# Fitting a nanobody to Immunity protein 50

A protein surface that mixes greasy side chains with charged ones poses an awkward problem: a binder has to cover the first kind without stripping water from the second and leaving them unpaired. This site on Immunity protein 50, from Gammaproteobacteria, has both, spread over helices and loops.

Target sequence: MYWNELDGTILLSKVFSNPVKVEKIDLMDFCVKRDGPTIIIRFDLIGQVPDLPPKKWGNFNRCQCGINCSGVYNLLVKNIKCSMVCNVEISLGDQNKIHLFSEDGDVEISFHCEHIQFTGPNVYLSE

Starting nanobody (VHH): EVQLVESGGGLVQPGGSLRLSCAASGFTSRIDVMAWYRQAPGKGRELVAGINRGGNTFYADSVKGRFTISRDNAKNTLYLQMNSLRPEDTAVYYCAAGSAERDDNPGKVHWGQGTLVTVSS

Structure prediction before any mutation:
């Protein structure tokens, strides 16, 4: 599966020459809101930055993306840590399923939702 | 004024074919990416296929091998050839476009009005 398969991915498809595969992410923010209910996830892509950037983006070495998930149900959270590199599995269908899990099994986040809206990409420079 | 106008939707039997068209007009800069999205009743919108200016294509797994996206740059027209249609392909199909160099704001993506495709026996 590719991130490009989600709604809101025209800019992603413009700045990457190839589709961006759903795999490991560096999870930056995980926000649960009662309204919707909604889950907002912000993350950095691991090992991937745009190869067709607009000129005004300048220099960068990081690429942050997000998903806004609405109509959320069946939320399970196992642990939160200072470093949250997770594998990602997304199944699209009548009931979308999102599963984030660390390699060692110490972190796990899973839920279902009605809609997934992709946000970003946003690039930045980190030392 | 920027406009994207879809056509070619309709009713078709399972296993049938349709060809969607999207005519683009009013763009003041080049179009770097065009895509087809679809939305079934009660569901979120999802990508079907996209094509960038260099001709690189990408497809949702659900349509790979059955659908073909293409673009006529001279006519500024996007096409979607849909073969081996299934009832789960029933949706409103939307054309979307991202323009060059001025598209650092995701909210400036241009959308068509949509064309309905119904696959039913």
């Amino acid at each position: 599966m590719y991130w490009n398969e989600l709604d809101g991915t025209i800019l992603l498809s413009k700045v990457f020459s190839n589709p961006v595969k759903v795999e490991k992410i560096d999870l930056m923010d995980f926000c649960v809101k009662r309204d919707g209910p909604t889950i907002i996830i912000r993350f950095d892509l691991i090992g991937q930055v745009p190869d067709l950037p607009p000129k005004k983006w300048g220099n960068f070495n990081r690429c942050q993306c997000g998903i806004n998930c609405s109509g959320v149900y069946n939320l399970l959270v196992k642990n939160i840590k200072c470093s949250m590199v997770c594998n990602v599995e997304i199944s699209l269908g009548d009931q979308n399923k999102i599963h984030l899990f660390s390699e060692d099994g110490d972190v796990e986040i899973s839920f279902h939702c009605e809609h997934i809206q992709f946000t970003g990409p946003n690039v930045y420079l980190s030392e | 004024e920027v406009q994207l106008v879809e056509s070619g939707g309709g009713l078709v039997q399972p296993g049938g074919s349709l060809r969607l068209s999207c005519a683009a007009s009013g763009f003041t800069s080049r179009i770097d990416v065009m895509a087809w999205y679809r939305q079934a009743p009660g569901k979120g919108r999802e990508l079907v296929a996209g094509i960038n200016r260099g001709g690189n294509t990408f497809y949702a797994d659900s349509v790979k091998g059955r659908f073909t996206i293409s673009r006529d740059n001279a006519k500024n027209t996007l096409y979607l050839q849909m073969n081996s249609l299934r009832p789960e392909d029933t949706a409103v199909y939307y054309c979307a476009a991202g323009s060059a160099e001025r598209d650092d704001n995701p909210g400036k993506v241009h959308w068509g009005q949509g064309t309905l495709v119904t696959v039913s026996s």

All structures and outcomes here are computed predictions rather than measurements, and real binding may differ. Numbering runs sequentially along each chain, without an antibody scheme.

At the start, the binder's CDR1 meets target K14, its CDR2 lies near target S17 and P19, and its CDR3 reaches target I10 and K56. Framework residues K43 and R45 form salt bridges with target D94 and D7. Each design below edits the running best, initially this nanobody, and is ranked against it.

## Design 1: N105D

Binder N105, in CDR3, has no lasting contact with the target. With N105D, predicted binding improves, and the edit is carried forward.

D105 only grazes target K14. Elsewhere, binder V33 gains contact with target I10, while binder K43 and A60 lose their packing against target D94 and E5. Aspartate adds negative charge at nearly the same size, which may suit the nearby target lysines.

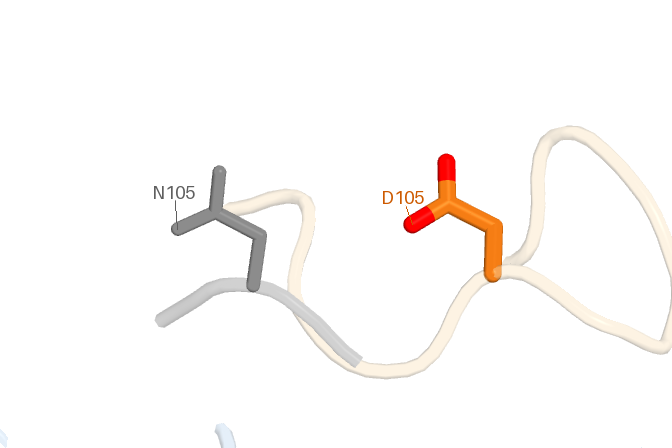
N105D, with the old binder overlaid on the new pose and no target residue near enough to draw; close-ups show old side chains in gray, new ones in orange and target residues in blue. Here and below, any dashes link polar atoms that lie close in one sampled model; the discussion ignores those that don't recur across predictions.

## Design 2: V33L+P106L

Leucine replaces both CDR1's V33, which rests against target I10, S13 and K14, and CDR3's P106, which skims target L11, K14, P54 and W57. This variant's modelled grip is far looser than before.

It cannot be placed reliably on the target, and this design alone cannot tell us which edit is responsible. The pair is dropped.

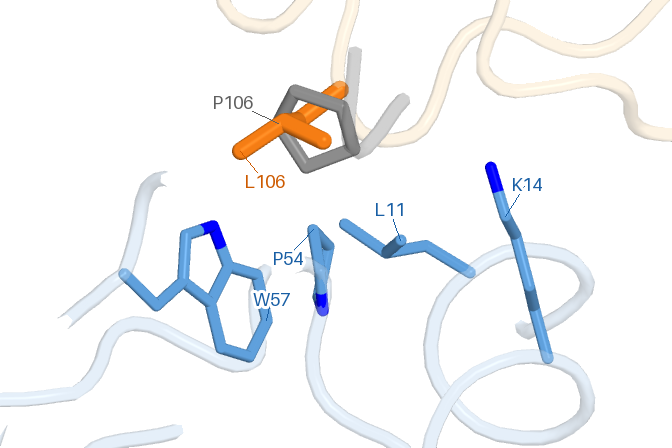
P106L, overlaid on the earlier pose, with target L11, K14, P54 and W57.

## Design 3: D32N+F58W

CDR1's D32 forms a salt bridge with target K14, and CDR2's F58 lies against target N4, S13 and P19. In this binder, D32N+F58W is predicted to reduce binding sharply.

No dependable pose emerges. The lost charge, the larger ring or both could be to blame, and neither edit stays.

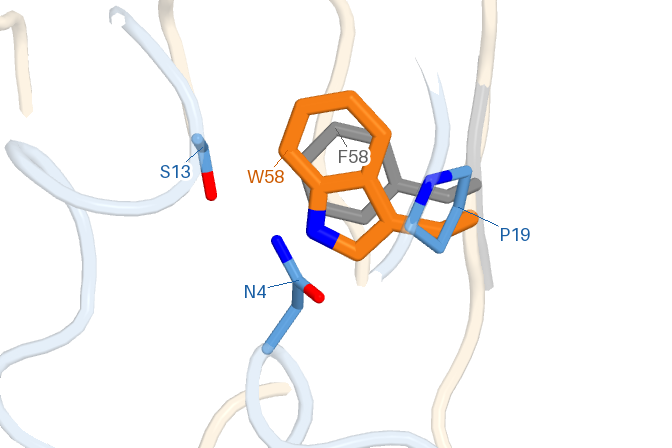
F58W beside target N4, S13 and P19.

## Design 4: D103K

This edit reverses the charge of CDR3's D103, which only brushes target P54 and K55. Judged against the running best, D103K confers greatly diminished predicted binding.

The model finds no convincing placement. A plausible cause is repulsion from target K55 and K56, since charges interact without touching. D103 stays.

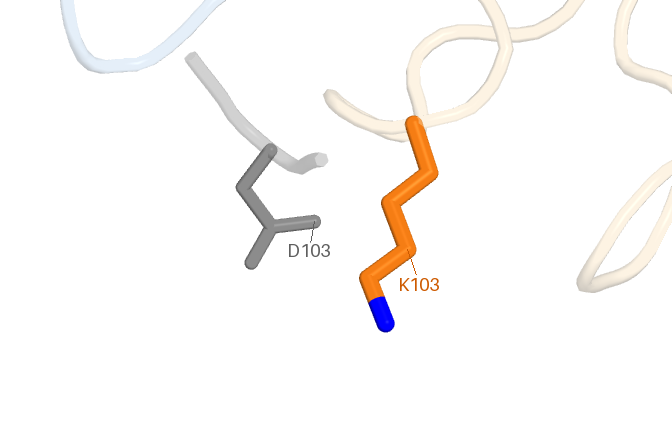
D103K, overlaid on the earlier pose, with no target residue near enough to draw.

## Design 5: V33L

Here binder V33, seated against target I10, S13 and K14, changes on its own. For the V33L variant, computed affinity declines steeply.

The pose becomes uncertain, so this edit is enough to produce the kind of loss seen in design 2. Leucine is longer than valine and branches farther out, which probably crowds the target helix. Valine is retained.

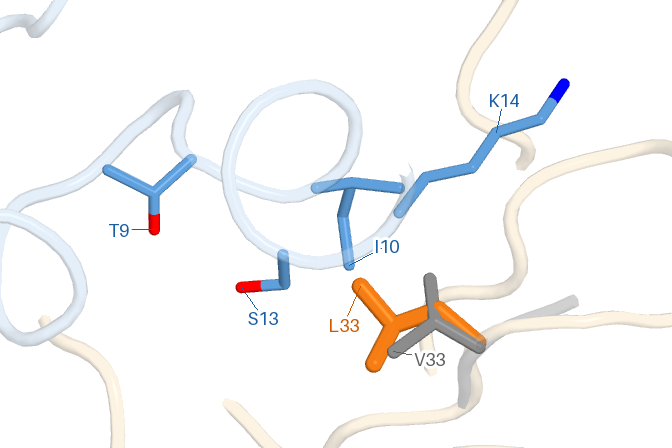
V33L, overlaid on the earlier pose, with target T9, I10, S13 and K14.

## Design 6: D32E

This edit adds one methylene to binder D32, the salt bridge partner of target K14. Following D32E, the target is expected to be bound worse than by the running best.

There is no reliable structure to inspect. Because the charge is unchanged, the result suggests that reach and geometry matter here. D32 stays.

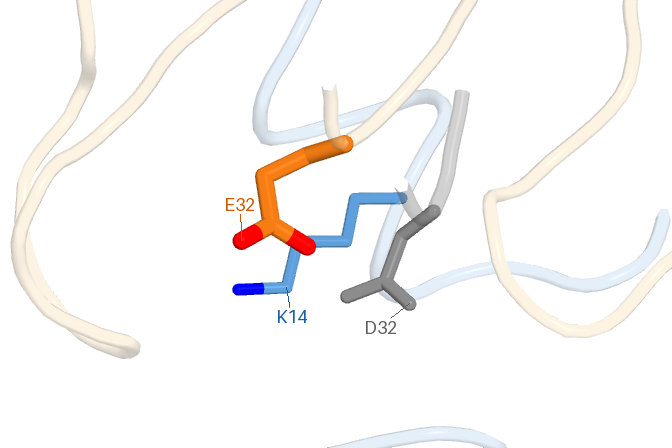
D32E beside target K14.

## Design 7: G98N+P106L

Both edits fall in CDR3, where G98 grazes target I10 and P106 lightly meets target L11, K14, P54 and W57. The predicted binding call for G98N+P106L is an improvement, and both edits join N105D in the running best.

N98 rests on target I10 and hydrogen bonds to target K14. L106 nestles against target L11, P54 and W57, with a backbone hydrogen bond to target K14. Fuller hydrophobic coverage and new partners for the lysine could each help, so neither edit can claim the credit.

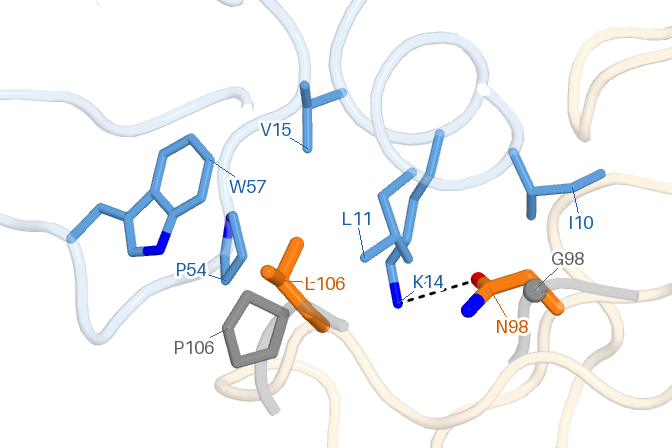
G98N+P106L with target I10, L11, K14, V15, P54 and W57.

## Design 8: N52Y+D104Y

Tyrosine replaces CDR2's N52, which hydrogen bonds to the backbone of target S17, and CDR3's D104, which leans on target K55 and K56. The variant's predicted hold on the target is much looser than before.

No trustworthy complex results. Either ring might be too bulky, and D104Y also removes an acid beside lysines, but these effects cannot be separated. Both edits are discarded.

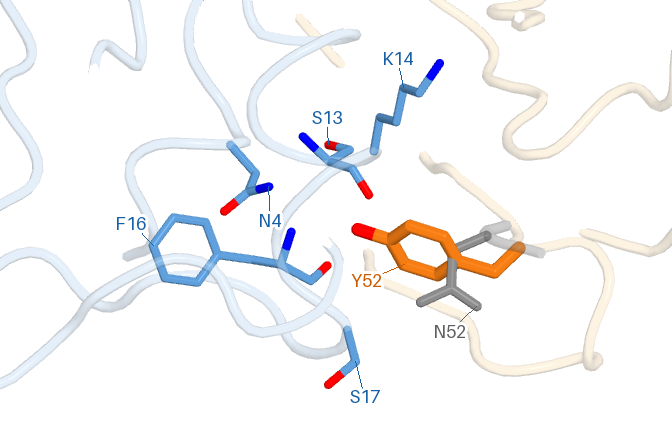
N52Y, overlaid on the earlier pose, with target N4, S13, K14, F16 and S17.

## Design 9: N98D

Binder N98 touches target I10 and hydrogen bonds to target K14. In this binder, N98D boosts modelled binding, giving a new running best.

D98 lies against target K14 and forms a salt bridge with it. Binder D104 gains a backbone-to-backbone hydrogen bond with target K56, while hydrogen bonds from binder N52 to target S17 and binder D61 to target E5 disappear. Giving the lysine a charged partner in place of a neutral one likely outweighs those losses.

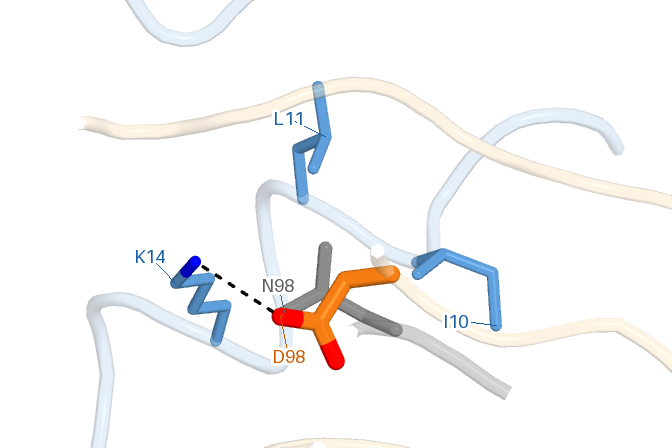
N98D with target I10, L11 and K14.

## Design 10: D104I

Binder D104 now sits against target K55, and its backbone bonds to that of target K56. Compared with the running best, D104I is expected to confer far weaker binding.

The pose is unresolved. Isoleucine offers the lysines no countercharge, and its branching near the backbone may also disturb the loop. D104 stays.

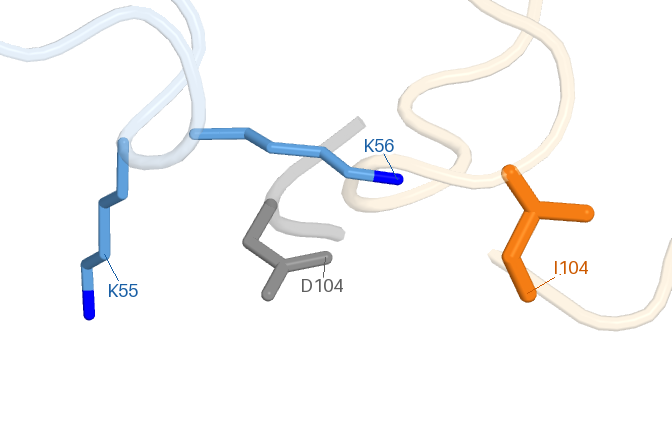
D104I, overlaid on the earlier pose, with target K55 and K56.

## Design 11: V33L

V33L returns, now alongside D98 and L106, with binder V33 still contacting target I10, S13 and K14. For this variant, predicted affinity falls a long way.

Again the binder has no settled position. The CDR3 edits apparently make no extra room at position 33, and valine remains.

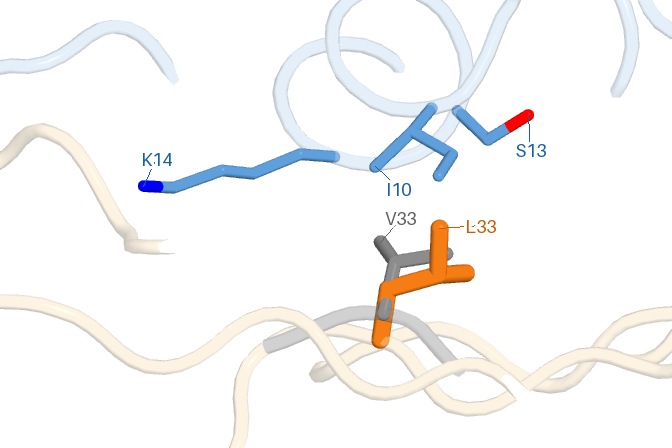
V33L with target I10, S13 and K14.

## Design 12: D105S

In the running best, binder D105 makes a backbone hydrogen bond to target K14. After D105S, the target is predicted to be bound far less well.

The model cannot position this variant with confidence. Serine could in principle make the same backbone bond, so the side chain seems to matter. Aspartate outranks both neutral alternatives, asparagine and serine, which points to its charge. It stays.

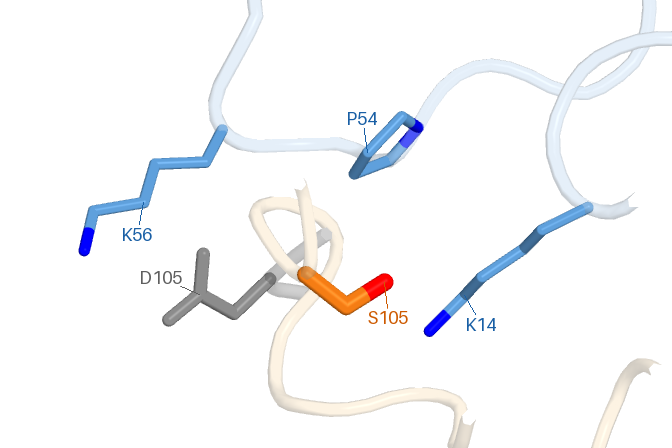
D105S, overlaid on the earlier pose, with target K14, P54 and K56.

## Design 13: N52T+K108L

CDR2's N52 now has only glancing contact with target S17, as CDR3's K108 does with target L11. With N52T+K108L, computed binding is greatly weakened relative to the running best.

T52 grazes target S13, L108 finds no steady partner, and binder Y37 loses its packing against target D7. These modest shifts do not explain so large a drop. Neither edit is kept.

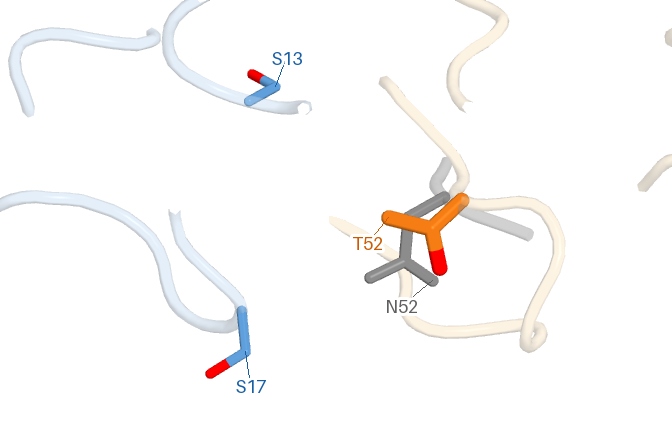
N52T with target S13 and S17.

## Design 14: F58R

Binder F58 now covers target Y2, N4, E5 and P19. The F58R variant's grip is predicted to be far looser than before.

No credible pose is found. Although target E5 offers an opposite charge, arginine's long, strongly hydrated side chain may be a poor match for the rings of target Y2 and P19. The edit is dropped.

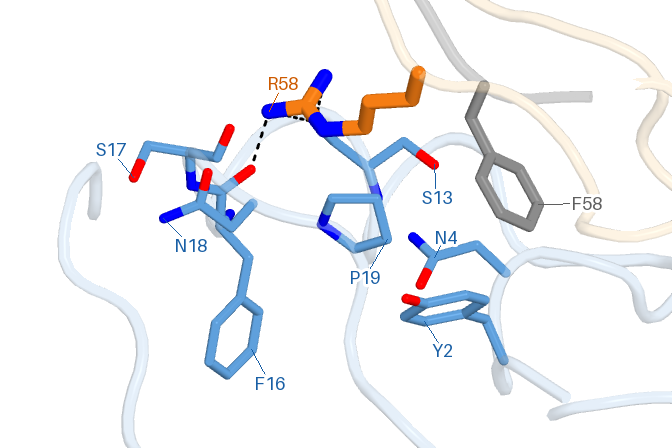
F58R with target residues including Y2, N4, S13 and P19.

## Design 15: G107D

CDR3's G107 just skirts target L11 and K14. Set against the running best, G107D confers much poorer binding in the model.

The complex is too uncertain to read. Glycine permits tight spaces and unusual backbone angles, and the loop may need one or both. Proximity to a lysine does not guarantee that an acid helps. G107 stays.

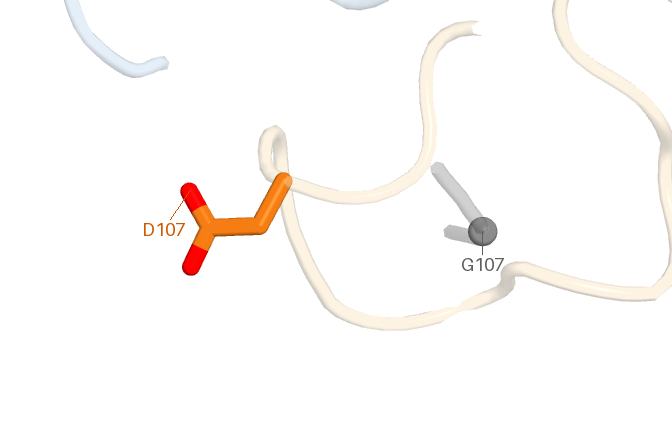
G107D, overlaid on the earlier pose, with no target residue near enough to draw.

## Design 16: L106Y+V109M

In CDR3, L106 fits against target L11, P54 and W57, and V109 against target I10 and L11. For L106Y+V109M, expected affinity declines sharply.

The variant lacks a reliable placement. Both replacements are larger and either could overfill this hydrophobic patch, but neither is tested alone. The running best is unchanged.

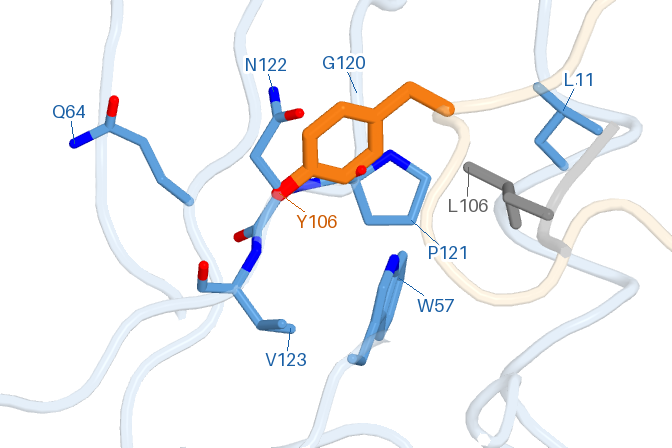
L106Y, overlaid on the earlier pose, with target residues including L11, W57 and P121.

## Design 17: F58I

This edit swaps the ring of binder F58, lying on target Y2, N4, E5 and P19, for a smaller branched hydrocarbon. Following F58I, the target is predicted to be bound better, and the edit is kept.

I58 touches the same residues. Binder R45 gains a backbone hydrogen bond to target H115, and binder N56 bonds to target N18. Meanwhile, binder Y37 loses its hydrogen bonding to target T9, and binder D104 its packing on target K55. A compact nonpolar side chain may let the whole interface settle differently.

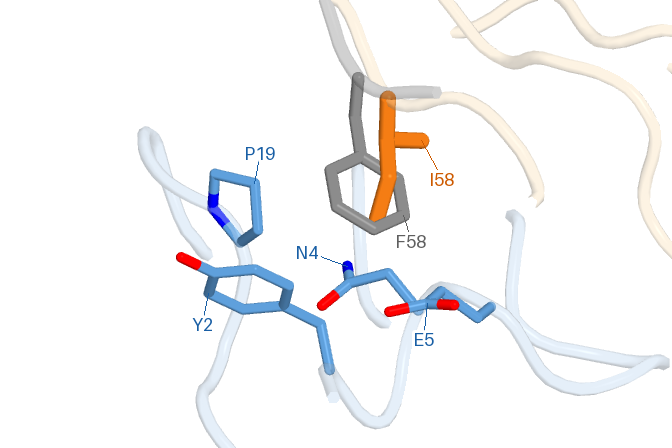
F58I with target Y2, N4, E5 and P19.

## Design 18: L106D

Binder L106 covers target L11, P54 and W57, and its backbone bonds to target K14. In this binder, L106D greatly reduces predicted binding.

D106 trades those contacts for a salt bridge with target K56. Binder D98 shifts its packing from target K14 to I10, binder N56 loses its bond to target N18, and binder I58 leaves target E5. The new ion pair probably cannot repay the lost hydrophobic contact, and leucine stays.

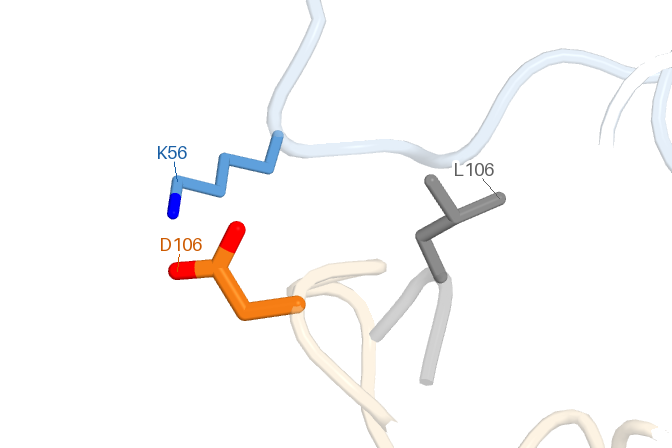
L106D with target K56, the old binder overlaid on the new pose.

## What the predictions favor

The overall best is design 17, which carries F58I+G98D+N105D+P106L relative to the start and is predicted to bind far better than it.

Final sequence: EVQLVESGGGLVQPGGSLRLSCAASGFTSRIDVMAWYRQAPGKGRELVAGINRGGNTIYADSVKGRFTISRDNAKNTLYLQMNSLRPEDTAVYYCAADSAERDDDLGKVHWGQGTLVTVSS

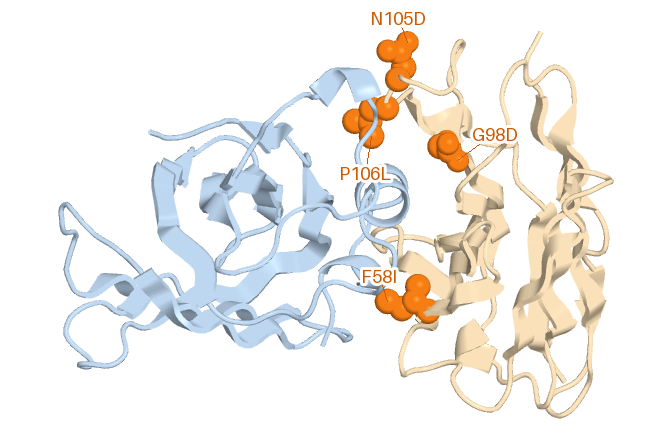
The whole final complex, with the target pale blue, the binder pale orange and side chains that differ from the start as orange spheres.

The predictions favor short acids around the target's lysines. Binder D32 and D98 form salt bridges with target K14, while binder D105 offers that lysine a backbone hydrogen bond and pairs with target K56. Aspartate also outranks the replacements tried at binder positions 103 and 104.

They also favor nonpolar side chains of modest size: binder V33 against target I10, S13 and K14, binder I58 against target Y2 and P19, and binder L106 on target L11, P54 and W57. Binder Y37, A96 and V109 help cover target I10, and binder K43 and R45 pair with target acids, though none of these is edited alone.

The changes to avoid, by these predictions, are lengthening binder residue 32 or 33, putting a positive charge at 58 or 103, removing the acid at 104 or 105, and placing an acid at 106 or 107, where this target seems to want a leucine followed by a glycine.